# Editing a minibinder against an NADPH-dependent FMN reductase-like domain-containing protein

Target sequence: MSRLMIVMGSIRPGRTGLPVSLWALDRAEAMGAWQSDLVDLLDFAPLMSEGDVTTLLLRDPDRERWRRRADRAEAVLWVSGSPLGGYSAALATALEHIGGELAGVPFGSVLYGAAGDMTAAAHGLRRASAALGMRAVADPVLINGAAERIEHVAFRSTPQEDLGLRAALDALHSAIG

Starting binder: NEELERFLEELEEMERYAEWRIEVIKKELKEKGGDSESDRRTYKRALKFLKTQKKKVEEYIEEVKEKMEEEE

In silico complex, binder last:
């Protein structure tokens, strides 16, 4: 099996980020080809800055734990909201602390939010990932209206969203190697 | 100190949210057992994730409180 790192880009357990990430995890695991690692960026608090929160950058070991976690990935799926057309601030901070661990690694993305915002966020995330040497091999999966389709923590995807995610995961698996 | 106080407030909100969400999921699993196998998998994964997150937040709360005491 190939190692897929799914990164939940929000540190706050919002109504949308965790359900969408769990959906992606469930679909990846259902393929039988992935050993999936769902990453909570909160585990690396010194790497995080989101809105009004100032991260205490007092512990170099958290930076090294993130780098080691990333170094194990054979493919990456970024999961992020798209506030004002940007991607998650926590994710942006995490990417700043990669020193080479993701070079050559294929990635895909799942964005949720308003249509124009999601597209802009996907472009920004692709550029940041490319700066790390990562390979863009999958079209972004764009989820409009995700917040209205959450039942407790279960995200109710559409057939189009399921197909898009499956295509992204297939592309990631084909690109390994 | 003022940045530490804001951070502590956010951490405490995150702790309360995690506690609330954990209880909702436990109740849903107990009363219905989930509406489908996929829902049950999702709920169990969410529960594990939130419990880990809550524990981490509690650790950060203690660290911030200790730093606030050192600055006084």
């Amino acid at each position: 099996m190939s190692r897929l790192m799914i990164v939940m880009g929000s540190i706050r357990p919002g109504r949308t980020g965790l359900p969408v990430s769990l959906w992606a995890l469930d679909r990846a695991e259902a393929m039988g080809a992935w050993q999936s690692d769902l990453v909570d960026l909160l585990d690396f608090a010194p790497l995080m800055s989101e809105g009004d929160v100032t991260t205490l950058l007092l512990r170099d070991p958290d930076r090294e734990r993130w780098r080691r976690r990333a170094d194990r990935a054979e493919a990456v799926l970024w999961v992020s909201g798209s506030p004002l057309g940007g991607y998650s601030a926590a994710l942006a901070t995490a990417l700043e602390h990669i020193g080479g661990e993701l070079a050559g690694v294929p990635f895909g993305s799942v964005l949720y939010g308003a249509a124009g915002d999601m597209t802009a966020a996907a472009h920004g995330l692709r550029r940041a990932s490319a700066a790390l040497g990562m390979r863009a091999v999958a079209d972004p999966v764009l989820i409009n209206g995700a917040a209205e389709r959450i039942e407790h923590v279960a995200f109710r995807s559409t057939p189009q969203e399921d197909l898009g995610l499956r295509a992204a995961l297939d592309a990631l698996h084909s690109a390994i190697g | 100190n003022e940045e530490l106080e804001r951070f502590l407030e956010e951490l405490e909100e995150m702790e309360r949210y995690a506690e609330w969400r954990i209880e909702v999921i436990k109740k849903e699993l107990k009363e219905k057992g989930g509406d489908s196998e996929s829902d049950r998998r999702t709920y169990k994964r969410a529960l594990k994730f939130l419990k880990t997150q809550k524990k981490k937040v509690e650790e950060y709360i203690e660290e911030v409180k200790e730093k606030m005491e050192e600055e006084e």

All structures and effects on binding described here are a prediction model's estimates, presumably sensible but never measured.

## 1. E10→V/T42→M

In the starting binder, E10 on helix 1 formed a salt bridge with target R12, and T42 on helix 2 lay against target L22 and V153. The mutant was a poorer predicted binder and was set aside. V10 had no lasting partner, M42 traded target V153 for A154, and binder R45 lost its bridge to target D26. The longer methionine may have disturbed its neighbors.

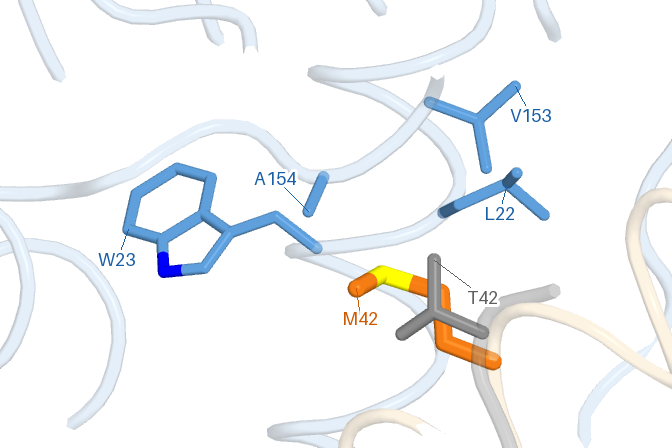
T42→M beside target L22, V153 and A154, with the old side chain gray, the new one orange and target residues blue. Throughout, dashed lines are the polar contacts of just the one model drawn; the text follows the consensus of the predictions, so the two can differ.

## 2. F7→Y/D39→E

Binder F7 on helix 1 touched target V53, while D39 on helix 2 paired with target R156. Predicted binding was weaker, so neither edit was kept. Y7 added a contact with target L57, but E39 lost the salt bridge and binder M14 left target P13. Since glutamate preserves the charge, side-chain length may matter at position 39.

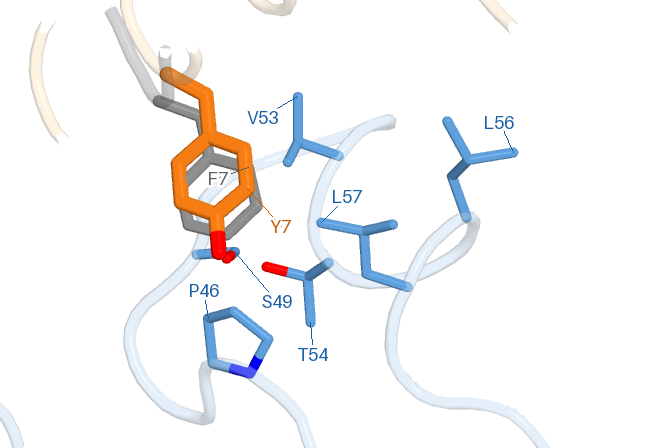
F7→Y near target V53, L56 and L57.

## 3. E10→I/E28→P

Both glutamates sat on binder helix 1, E10 bridging to target R12 and E28 resting against target H152. The mutant scored level with the start, which remained the working design. P28 still touched H152, whereas I10 had no partner and binder T42 lost target V153. The bridge to R12 therefore seemed dispensable.

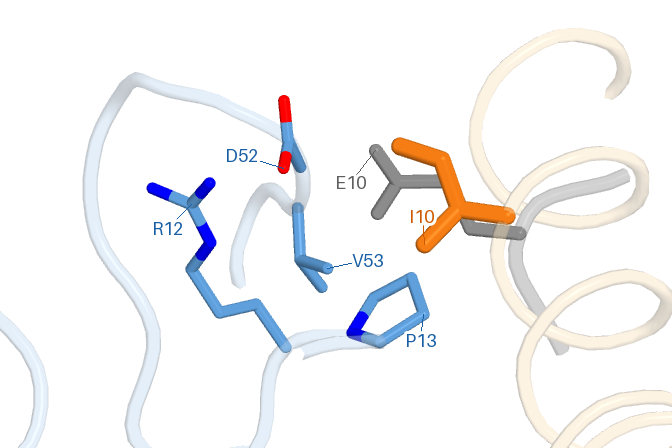
E10→I near target R12 and P13.

## 4. L11→Y/F49→V

Binder L11 on helix 1 had no consistent contact, while F49 on helix 2 lay across target M8, L18, L38 and D40. The pair was computed to be favorable, and this mutant became the working design.

Y11 packed against target L47 and hydrogen-bonded to its backbone, while V49 retained only target L18. Binder F7 moved from target V53 to L47, and binder L4 and M14 released target L56 and L42, respectively. Tyrosine may have supplied a new anchor, or valine may have relieved crowding; neither was tested alone.

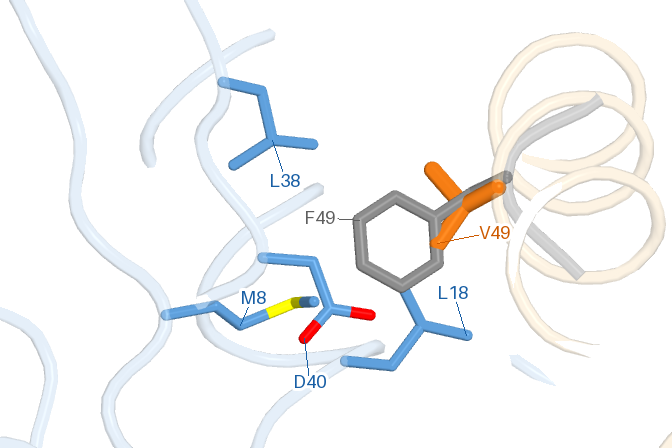
F49→V among target M8, L18, L38 and D40.

## 5. Y17→W/T42→E

In the new working design, Y17 lay against target G14 and hydrogen-bonded to its backbone, and T42 touched target L22 and V153. The mutant scored far below that design. W17 only grazed target P13 and R15, and E42 kept just L22. A carboxylate beside nonpolar side chains was probably costly, and the bulky indole may have fitted the target loop poorly.

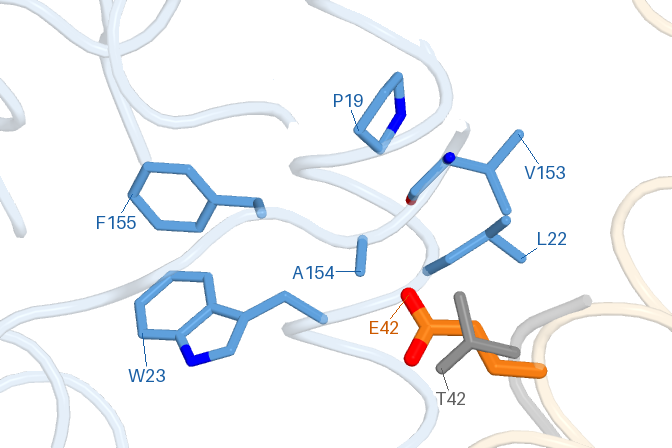
T42→E near target L22, W23 and V153.

## 6. D39→S/E63→D

Near opposite ends of binder helix 2, D39 and E63 formed salt bridges with target R156 and R59, respectively. Predicted binding became much weaker. Both bridges disappeared, presumably because serine lacks the charge and aspartate lacks glutamate's reach. Their separate costs could not be told apart.

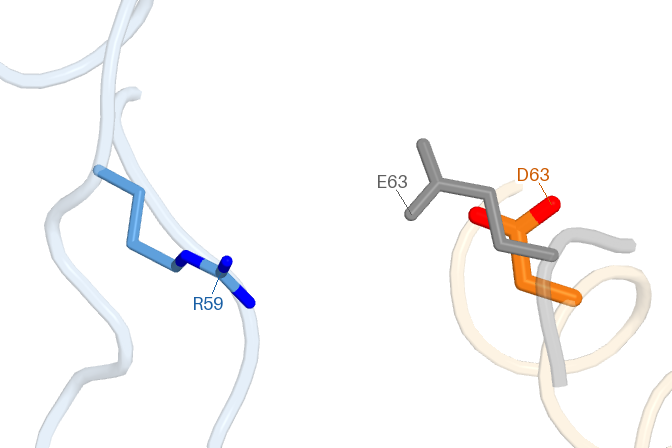
E63→D beside target R59.

## 7. F7→I/Y17→F

Binder F7 covered target L47, M48 and S49, and Y17 bonded to the backbone of target G14. The edits were computed to be roughly neutral and were not carried forward. I7 retained L47 and M48, while F17 lay along target G14 and R15. Binder R21 took up a backbone bond to G14, perhaps compensating for the missing hydroxyl.

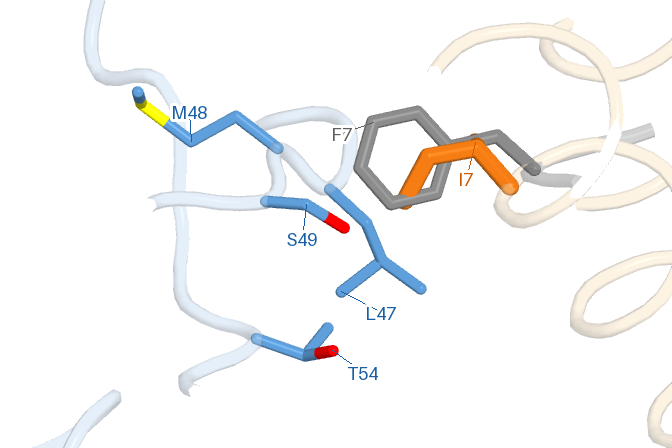
F7→I against target L47, M48 and S49.

## 8. R21→Q/Y60→W

Binder R21 touched target V153 and bonded to the backbone of H152. On helix 2, Y60 covered target L42, A45 and P46, with backbone hydrogen bonds to the first two. Predicted binding hardly changed, and the working design stood. Q21 reproduced arginine's contacts, and W60 kept the packing without the bonds, suggesting that a large ring mattered more than the hydroxyl.

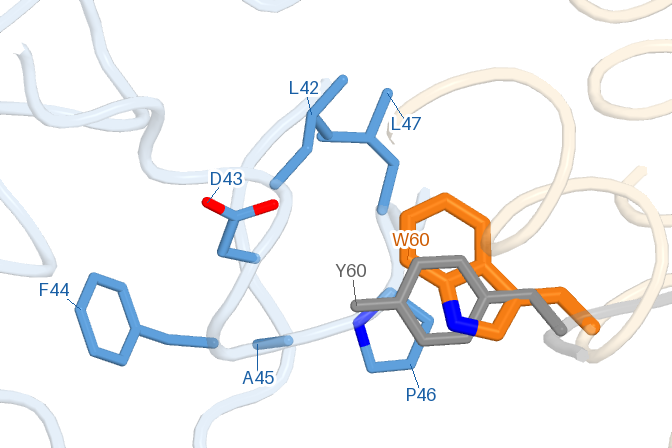
Y60→W against target L42, A45 and P46.

## 9. F7→W/R41→Q

Binder F7 rested on target L47, M48 and S49, and R41 paired with target D26. This combination was computed to be unfavorable. W7 held only M48, Q41 made no lasting contact, and binder V24 and S38 lost target H152 and D26, respectively. An oversized ring, the loss of positive charge near an acidic patch, or both could have been responsible.

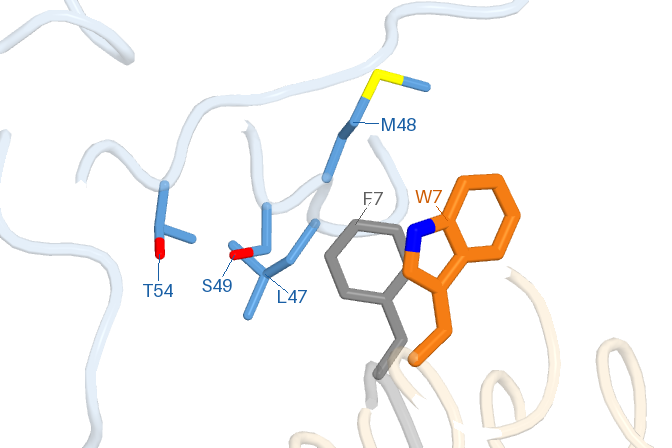
F7→W near target L47, M48 and S49.

## 10. E28→W/K56→E

Binder E28 touched and hydrogen-bonded to target H152, while K56 lay against target D43, close to the like charge of R65. The mutant was a far poorer predicted binder. It could not be placed reliably on the target, so its contacts were unknown. Repulsion between E56 and D43, or crowding of H152 by tryptophan, were possible causes.

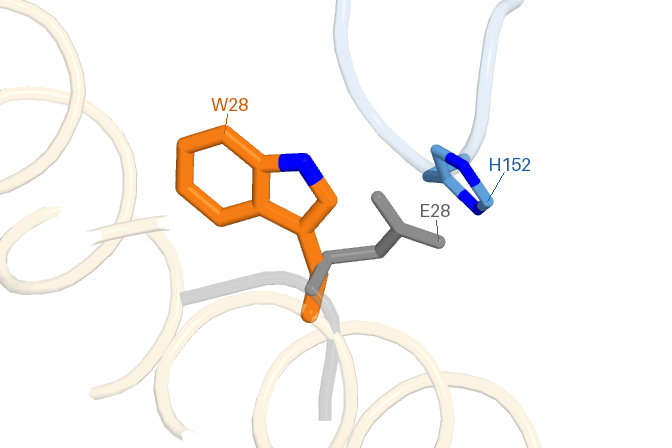
E28→W beside target H152, with the mutant laid onto the working design's pose.

## 11. E10→Y/E63→A

Binder E10 bridged to target R12 and touched L47, and binder E63 paired with target R59. The mutant scored below the working design. Y10 bonded to the backbone of target I11 and contacted P13 and L47, but A63 found no partner. As the R12 bridge had seemed dispensable in mutant 3, losing R59 was the likelier cost.

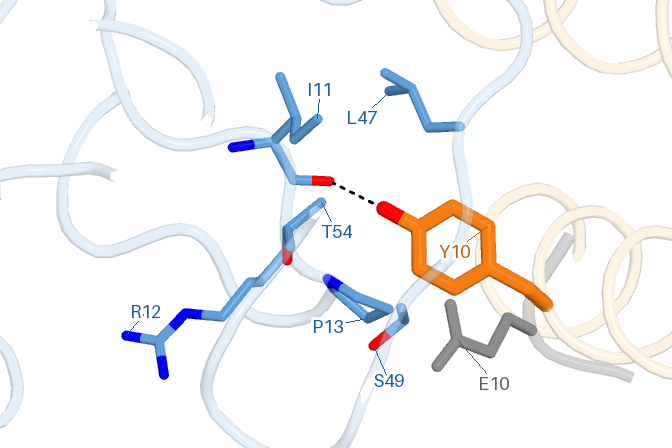
E10→Y among target I11, R12, P13 and L47.

## 12. Y17→P/Y43→H

Binder Y17 engaged target G14, and Y43 on helix 2 lay against target H152 and V153. Predicted binding was far weaker. P17 lost its hold on the target, and H43 kept only V153. Proline lacks the backbone NH that a helix uses and may have distorted helix 1, while histidine offered less packing surface.

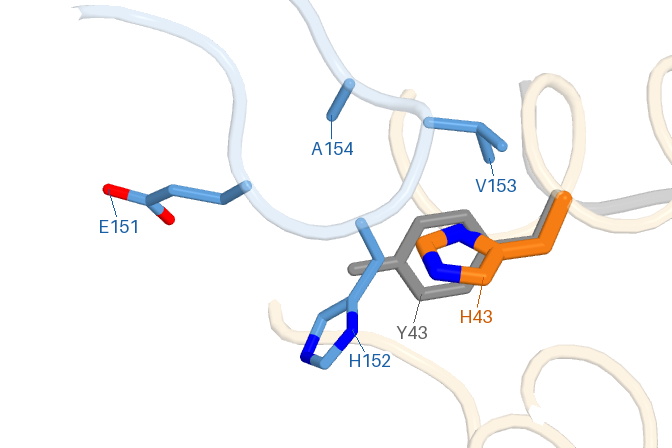
Y43→H beside target H152 and V153.

## 13. R21→E/R41→K

Binder R21 contacted target V153 and the H152 backbone, while R41 bridged to target D26. The mutant scored about even with the working design and was not adopted. E21 retained only V153, and K41 merely brushed target E29. Neither the backbone bond nor this salt bridge appeared essential, although lysine, unlike the glutamine of mutant 9, preserved the positive charge.

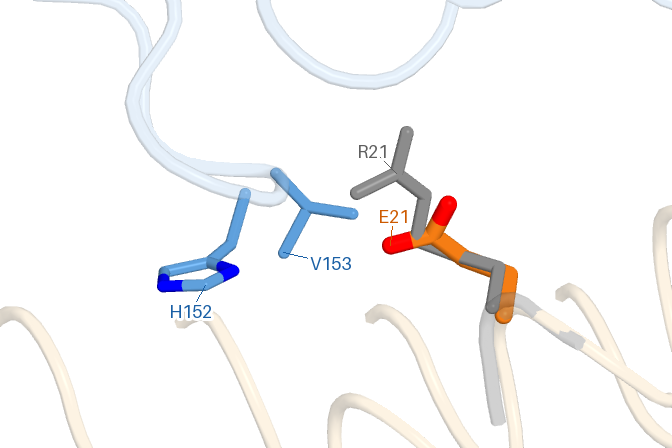
R21→E beside target H152 and V153.

## 14. K56→R/E63→R

Binder K56 touched target D43, and E63 paired with target R59. Predicted binding was essentially unchanged, so the working design stayed. R56 formed a salt bridge with D43, and R63, though close to the positive R59, bridged to target D62 and bonded to the L57 backbone. Losses on helix 1, including the bond from binder Y11 to target L47, may have offset these gains.

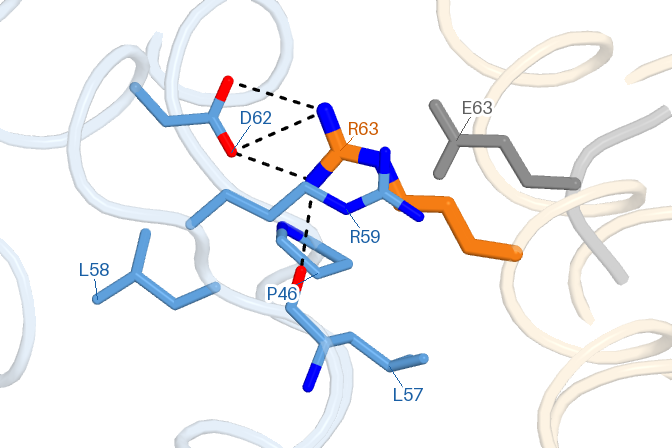
E63→R near target L57, R59 and D62.

## 15. D39→Y/V57→D

On binder helix 2, D39 paired with target R156 and V57 only skimmed target L42. The edits were computed to be strongly unfavorable. No dependable arrangement of the complex emerged, leaving the cause uncertain. Tyrosine could not supply the salt bridge, and aspartate at a formerly nonpolar position may have upset packing between the binder's helices.

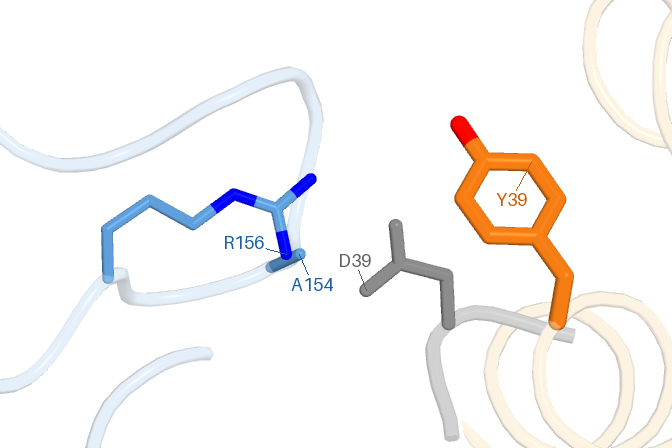
D39→Y near target A154 and R156, with the mutant overlaid on the working design's pose.

## 16. Y17→F/V24→I

Binder Y17 bonded to the backbone of target G14, and V24, farther along helix 1, touched target H152. The mutant was an equally good predicted binder, more or less, and was not kept. F17 contacted target G14 and R15, I24 stayed on H152, and binder R21 switched its backbone bond from H152 to G14. Again, the hydroxyl at position 17 seemed replaceable.

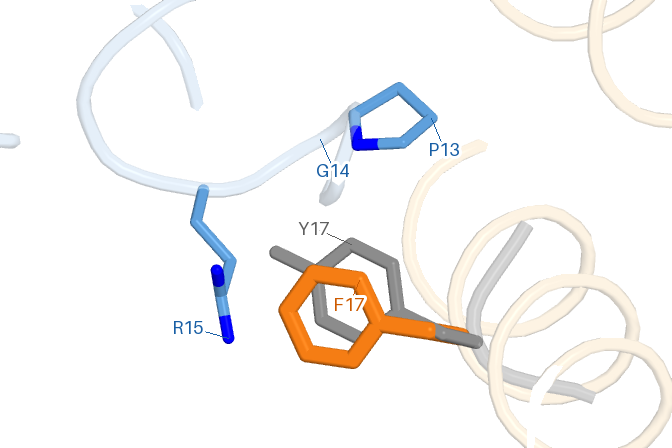
Y17→F along target P13, G14 and R15.

## 17. M14→K/Y60→N

Binder M14 touched target P13, and Y60 spanned target L42, A45 and P46. This mutant scored far below the working design. K14 gained a salt bridge with target E50, but N60 only grazed target L47, and binder F7, E10 and Y17 each lost a contact. Given that tryptophan had been tolerated at position 60, removing the ring was a plausible cause, though lysine may also have displaced helix 1.

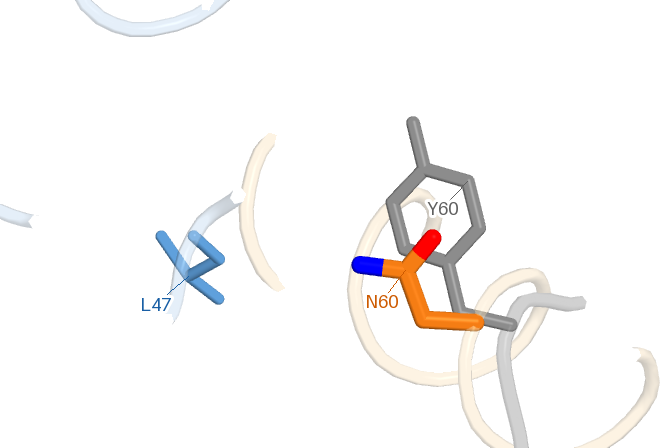
Y60→N near target L47, with the old binder laid onto the new pose.

## 18. R21→M/T52→R

Binder R21 touched target V153 and bonded to the H152 backbone, while T52 on helix 2 scarcely reached target D43. Predicted binding was stronger, and the mutant became the working design. M21 gave up the hydrogen bond but packed against both H152 and V153, and R52 formed a salt bridge with D43. Earlier mutants altering position 21 had been neutral, which hinted that the new bridge helped, but neither edit was isolated.

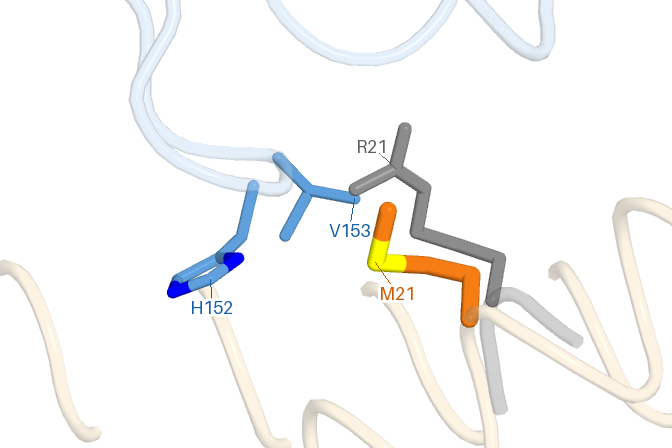
R21→M against target H152 and V153.

## The final design and what this target favors

The best design carried L11→Y/R21→M/F49→V/T52→R. It was a far better predicted binder than the start, with a confidently modelled interface.

Final binder: NEELERFLEEYEEMERYAEWMIEVIKKELKEKGGDSESDRRTYKRALKVLKRQKKKVEEYIEEVKEKMEEEE

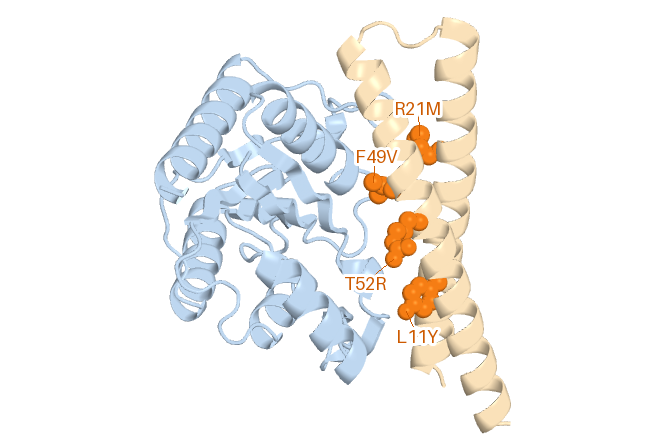
The final complex, with the target pale blue, the binder pale orange and side chains differing from the start as orange spheres.

Because edits came in pairs, preferences at single positions remain inferences. On binder helix 1, the predictions favor tyrosine at 11 and phenylalanine or isoleucine at 7 against target L47, tyrosine or phenylalanine at 17 over target G14, and methionine at the tolerant position 21 beside target H152 and V153.

On helix 2, they favor threonine at 42 and tyrosine at 43 around target V153, valine at 49 against target L18, and a large aromatic ring at 60 over target L42, A45 and P46. Complementary charges surround this packing: aspartate at 39 for target R156, positive residues at 41 and 45 near target D26, and positive residues at 52 and 56 near target D43. At 63, glutamate reaches target R59, although arginine found other partners.

The predictions argue against tryptophan at 7 or 17, proline at 17, longer side chains at 42, short ones at 60 or 63, and replacing D39. Acidic residues at 56 or 57, tryptophan at 28 and lysine at 14 are also suspect, each having appeared only in a much poorer predicted binder.